The target is a type III secretion system chaperone from Shewanella.

Target sequence: MYNVKQIDMMFSELGALIDAESIIRFDDHHWKIVFVEGQVVDIIHTLDSHKLTLESAMSPRMPIKLEAFYTMLLEYNYCWRDTGGIRIAIHNDNIIQLFDLFTQDLNVNVLVDVLKRFVERLSVWRTILNEFY

Starting nanobody, numbered sequentially along the chain: QVQLVESGGGLVQAGGSLRLSCAASGSISRTLLAGWYRQAPGKQRELVATITSGGITIYADSVKGRFTISRDNAKNTVYLQMNSLKPEDTAVYYCRHIVLKRGRIVAYWGQGTQVTVSS

Predicted complex (target, then binder):
């Protein structure tokens, strides 16, 4: 399991391995990645739970067909066997994509793979959301 | 691989009815959203009707009350019942499934079926 120093070192290596415009360290527990394609991912380390939580807001305009979209998101979350653990929540009138990555056996290459999948999923959801306006 | 095959299109008089079918073949894990889209010549493809895995339906304003989307999960088939057809409903109609499969979300499209409504 990674301690704070090991996680911090992993983030220092990350910039050479991904297509990030910036990687911003806010403190020992919070990083923000801005990808060249415009996606923004916040990564929060919860030491007591031994996990990194990836978080991205979709920040939508309010879709006209919001009830149908929300119902689809709830159905998607139920299908956890097929989502790869990437889930969607509603918070403060925003739609938030979330993923938990446990630090046991974590390395920078695992983080790179997870980030790639997370960003790809986010892009798909944004495309789907745009069809509900 | 998933293939979507539309059927049921054709020529019909205004005020008539058609029923479109979209059968999905191949390995399909879970459909999150299935729907019908249409494209008239020189226009952008537009949503006609959508049905979620839970059965929630969405209709374009132009077809509300005239069209009904439904599905048969046992046959992996989605239907569009089109009543009170108008000449402006003339278009190629496309089926689309959005499928969740092994950590990916993939959109599959049918080849399209022509609907022509004569005045």
């Amino acid at each position: 399991m990674y301690n704070v120093k090991q996680i911090d070192m992993m983030f220092s290596e990350l910039g050479a391995l991904i297509d990030a415009e910036s990687i911003i360290r806010f403190d020992d527990h919070h990083w923000k990645i801005v990808f060249v394609e415009g996606q923004v991912v916040d990564i929060i380390h919860t030491l007591d739970s031994h996990k990194l939580t990836l978080e991205s807001a979709m920040s939508p305009r309010m879709p006209i067909k919001l009830e149908a979209f929300y119902t689809m998101l709830l159905e998607y979350n139920y299908c956890w066997r097929d989502t790869g653990g990437i889930r969607i929540a509603i918070h403060n009138d925003n739609i938030i994509q979330l993923f938990d990555l446990f630090t046991q056996d974590l390395n920078v290459n695992v983080l790179v793979d997870v980030l790639k999948r997370f960003v790809e999923r986010l892009s798909v959801w944004r495309t789907i959301l745009n069809e509900f306006y | 691989q998933v293939q979507l095959v539309e059927s049921g299109g054709g020529l019909v008089q205004a005020g008539g009815s058609l029923r479109l079918s979209c059968a999905a073949s191949g390995s399909i894990s879970r459909t999150l959203l299935a729907g019908w889209y249409r494209q008239a010549p020189g226009k952008q493809r537009e949503l006609v009707a959508t049905i979620t895995s839970g059965g929630i339906t969405i209709y374009a304003d132009s077809v509300k009350g005239r069209f009904t989307i439904s599905r048969d999960n046992a046959k992996n088939t989605v239907y569009l019942q089109m009543n009170s057809l108008k000449p402006e409903d003339t278009a190629v109609y496309y089926c689309r499934h959005i499928v969740l499969k092994r950590g990916r979300i993939v959109a599959y499209w049918g080849q399209g079926t022509q609907v022509t409504v004569s005045s």

All structures and binding effects here are computed rather than measured, and may be mistaken.

The first mutant combines L33F in CDR1 with G54N in CDR2 and is predicted to be neutral. F33 keeps the leucine's contacts with target M72 and F132 and also reaches W125 and I128, while N54 hydrogen-bonds to the backbone of target A68. Losses elsewhere may offset this: binder S53 gives up its bond to E75, and I58 leaves K65. The starting design remains the current lead.

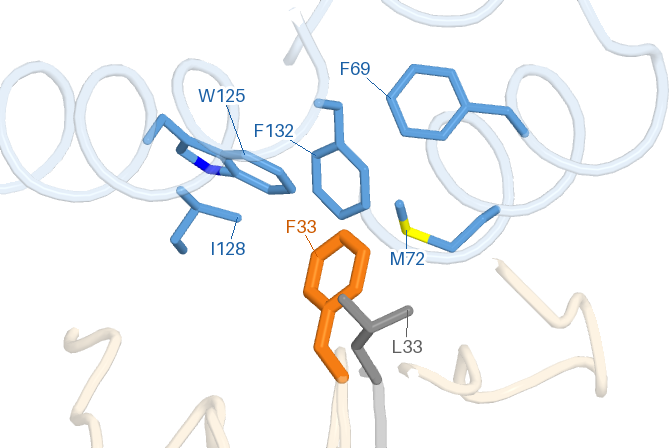
L33F near target M72, W125, I128 and F132, with the old side chain gray, the new one orange and target residues blue. The close-ups each come from a single predicted structure, whose polar contacts are dashed; the text goes by what most predictions agree on, which may be fewer bonds.

With L100R in CDR3, predicted affinity decreases sharply. The leucine rests against target Y76, D82 and T83, whereas the mutant cannot be placed reliably. Despite the nearby aspartate, a long, charged side chain probably fits this spot poorly.

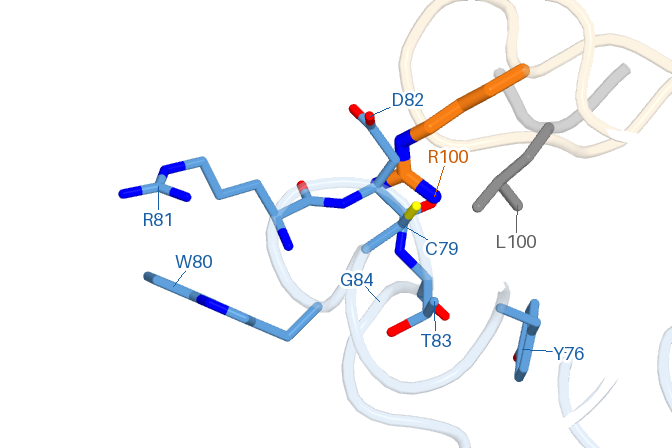
L100R laid onto the earlier design's pose, near target Y76, D82 and T83.

I98Q, also in CDR3, leaves predicted affinity about the same. Glutamine lies against target I128 as isoleucine does, suggesting that this contact does not need a branched hydrophobic side chain.

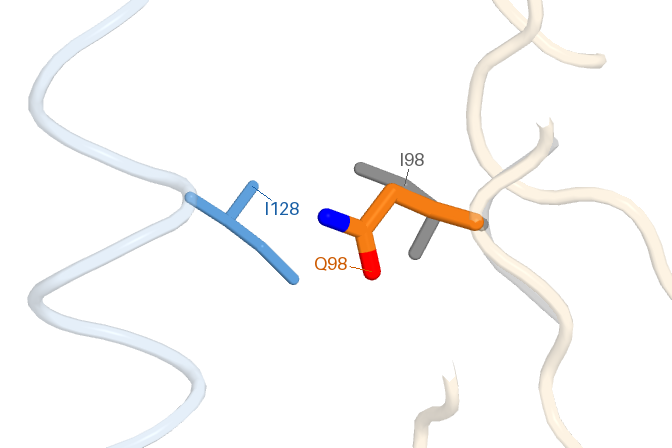
I98Q beside target I128.

The CDR1 swap L32R is predicted to be strongly deleterious. L32 only grazes target M72, Y76 and W125, yet arginine leaves the binding mode uncertain. Those neighbors are largely nonpolar, so burying a charge among them may be the cost.

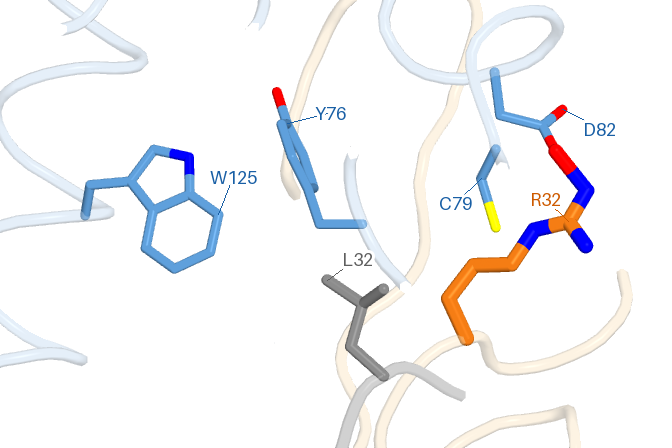
L32R with target Y76, C79, D82 and W125.

Pairing R30M with L33D in CDR1 is predicted to diminish binding. In the current lead, R30 touches target C79 and L33 meets M72 and F132; the mutant has no dependable placement. Aspartate on that hydrophobic patch is a plausible cause, though the swaps are not separated.

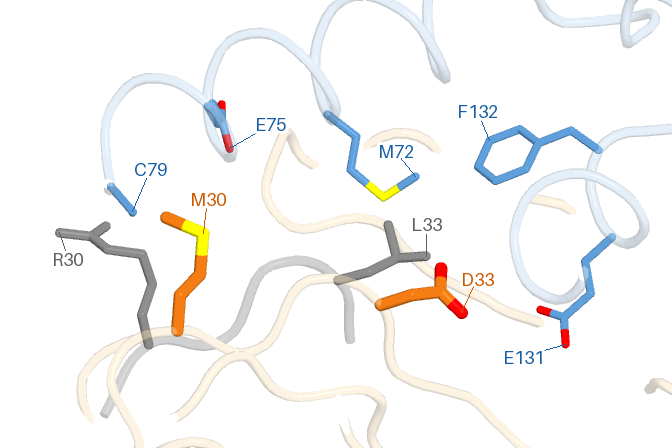
R30M and L33D with target M72, E75, C79, E131 and F132.

G54S in CDR2 with G103F in CDR3 is predicted to boost binding, and this mutant becomes the current lead. S54 only brushes target T71 and E75. F103 keeps the glycine's backbone hydrogen bonds to target D82 and R121 and adds side-chain contact with D82 and G84. That extra surface may explain the gain, but neither swap is tested alone.

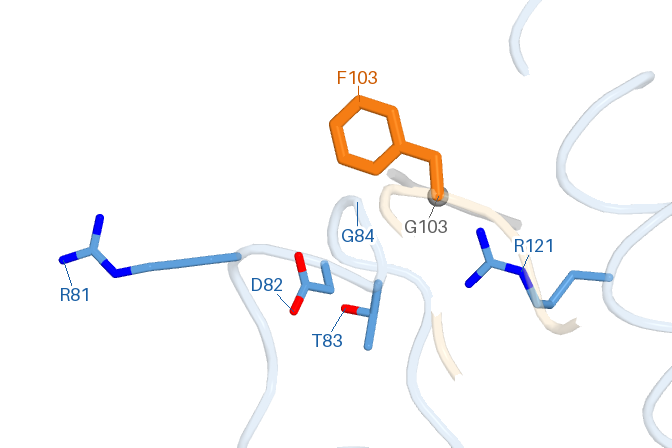
G103F with target R81, D82, T83, G84 and R121.

R30L is predicted to be beneficial and is carried forward. Leucine retains the contact with target C79 and adds E75. Elsewhere, binder S29 gains a hydrogen bond to D82, S54 gains one to T71, and L32 settles against W125. The shorter, uncharged side chain may let the loops seat more closely.

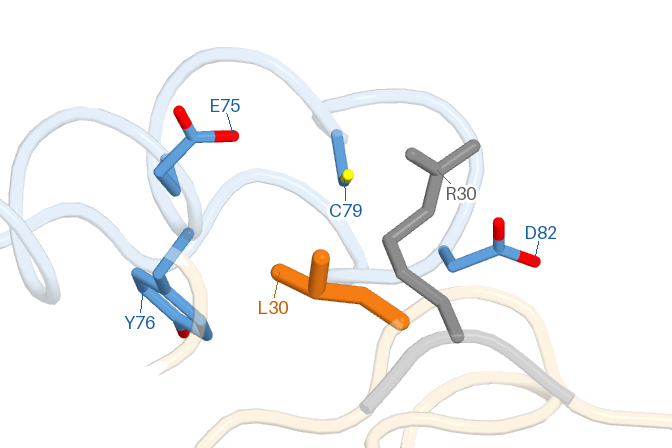
R30L with target E75, Y76, C79 and D82.

A107I in CDR3 is predicted to be neutral and is not kept. Alanine has no lasting contact with the target, and isoleucine just reaches T127. Binder T50 also gains a hydrogen bond to target E131, without evident benefit.

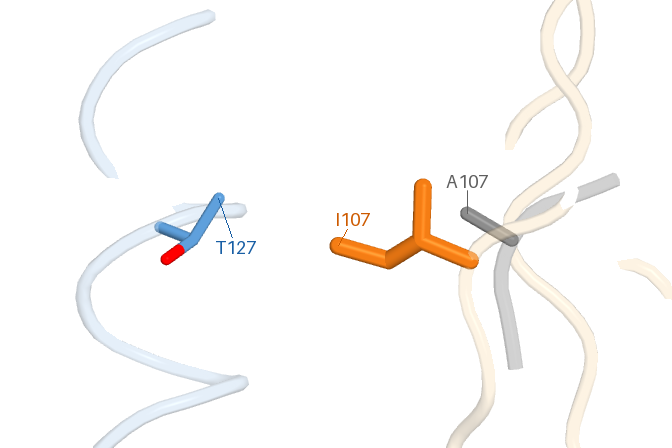
A107I beside target T127.

With L100Q, the modelled interface deteriorates. Glutamine stays against target Y76, D82 and T83 and hydrogen-bonds to the D82 backbone, while binder R102 bonds to the backbone of R81. However, position 100 loses C79, binder L30 loses E75, and binder I105 loses Y76. The new polar bonds apparently do not repay the lost nonpolar contact.

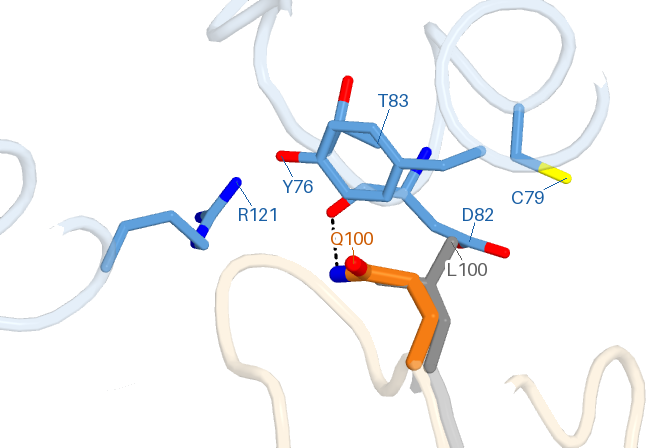
L100Q with target Y76, C79, D82, T83 and R121.

When I98A, I105L and A107I are combined in CDR3, predicted affinity increases, making this mutant the current lead. A98 still touches target I128. L105 keeps R121, V124 and W125 and trades Y76 for I128, while I107 now rests on V124 and T127. Binder Y37 and T50 gain contact with target E131, though L30 loses E75. Since A107I alone is neutral, the gain seems to need at least one of the other swaps, perhaps to fit the loop more snugly against this helix.

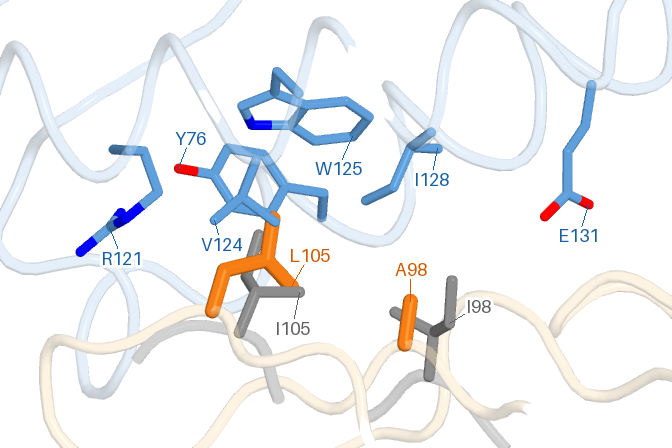
I105L and I98A with target Y76, R121, V124, W125, I128 and E131.

L33G with L100I is predicted to diminish binding severely. Glycine gives up the leucine's contacts with target M72, I128 and F132, and I100 keeps Y76 and D82 but loses T83. Binder S54 also loses its bond to T71. Stripping the hydrophobic side chain from position 33 is probably costly, though either swap could contribute.

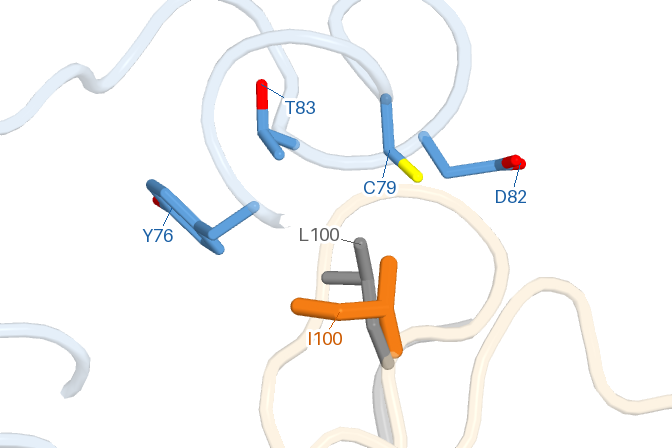
L100I with target Y76, C79, D82 and T83.

The mutant carrying L30H and, in CDR2, I56Y shows little change in predicted affinity. Histidine touches target C79 as leucine does. Y56 keeps the isoleucine's contacts with E67 and A68, hydrogen-bonds to E67 and reaches T71. Binder S29 and S54 lose their bonds to D82 and T71, which may cancel the gain, and the current lead stands.

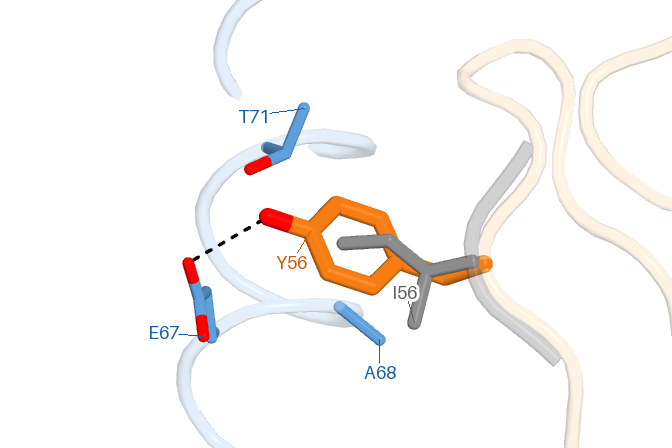
I56Y with target E67, A68 and T71.

Together, T50I in CDR2 and F103L and I107P in CDR3 are predicted to be highly deleterious. Isoleucine cannot make the threonine's hydrogen bond to target E131. L103 keeps the backbone bonds but no longer reaches G84, and P107 holds V124 but loses T127. The blame cannot be assigned to any one swap.

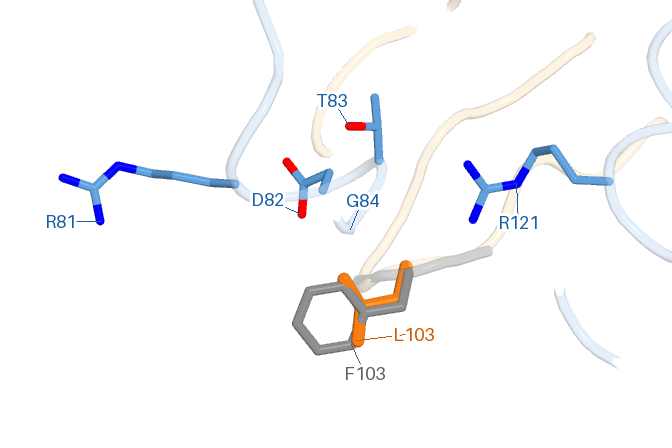
F103L with target R81, D82, T83, G84 and R121.

With S29L in CDR1 and I107P, the modelled interface deteriorates markedly. L29 still touches target D82 but lacks the serine's hydrogen bond, and P107 loses T127 and only skims V124. Binder L30, S54 and L105 also lose their contacts with C79, T71 and R121, respectively. Proline appears in both this mutant and the previous one, hinting that its rigid backbone distorts CDR3, but it is never tested alone.

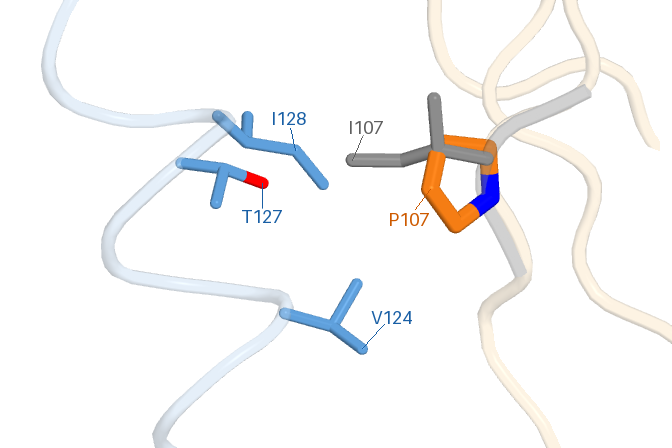
I107P with target V124, T127 and I128.

F103K with L105M is predicted to be neutral, so neither swap is kept. Lysine preserves the backbone bonds to target D82 and R121 and the contact with G84, so an aromatic ring seems unnecessary here. Methionine keeps R121, V124 and W125 and exchanges I128 for Y76, while binder L32 loses W125.

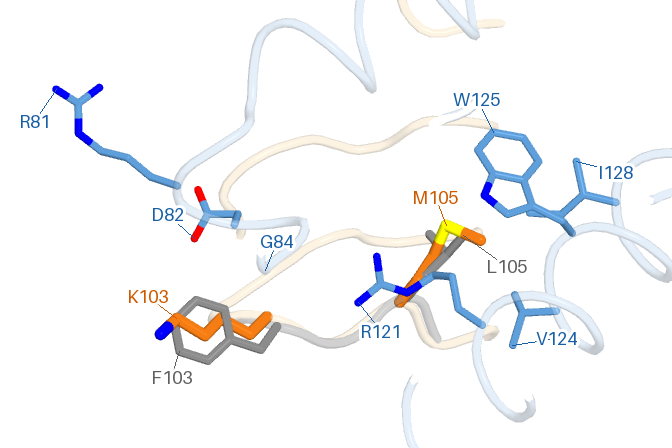
L105M and F103K with target R81, D82, G84, R121, V124, W125 and I128.

The best design overall carries R30L, G54S, I98A, G103F, I105L and A107I. It has a confidently modelled interface and is predicted to bind far better than the starting nanobody.

Final sequence: QVQLVESGGGLVQAGGSLRLSCAASGSISLTLLAGWYRQAPGKQRELVATITSSGITIYADSVKGRFTISRDNAKNTVYLQMNSLKPEDTAVYYCRHAVLKRFRLVIYWGQGTQVTVSS

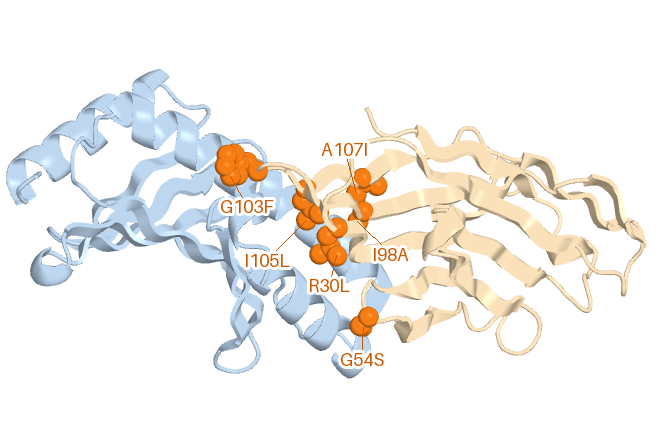
The final complex, with the target pale blue, the binder pale orange and side chains that differ from the start as orange spheres.

The predictions favor nonpolar side chains over the target's helical surface of M72, Y76, V124, W125, I128 and F132. That means leucine at binder positions 32 and 100, leucine or possibly phenylalanine at 33, and leucine or methionine at 105, alongside A98 and I107. At position 30, beside target C79, leucine is preferred to arginine.

Polar contacts surround this core in the best model. Binder Y37, T50 and R96 engage target E131, S29 bonds to D82, S53 and S54 bond to E75 and T71, and R104 pairs with E120. Position 103 holds D82 and R121 through its backbone and accommodates phenylalanine or lysine, both of which reach G84.

The clearest swaps to avoid are arginine at 32 or 100 and glutamine at 100. Aspartate or glycine at 33, isoleucine at 100, leucine at 103, proline at 107 and loss of the hydroxyl at 29 or 50 are also suspect, although each is seen only in combination with other swaps.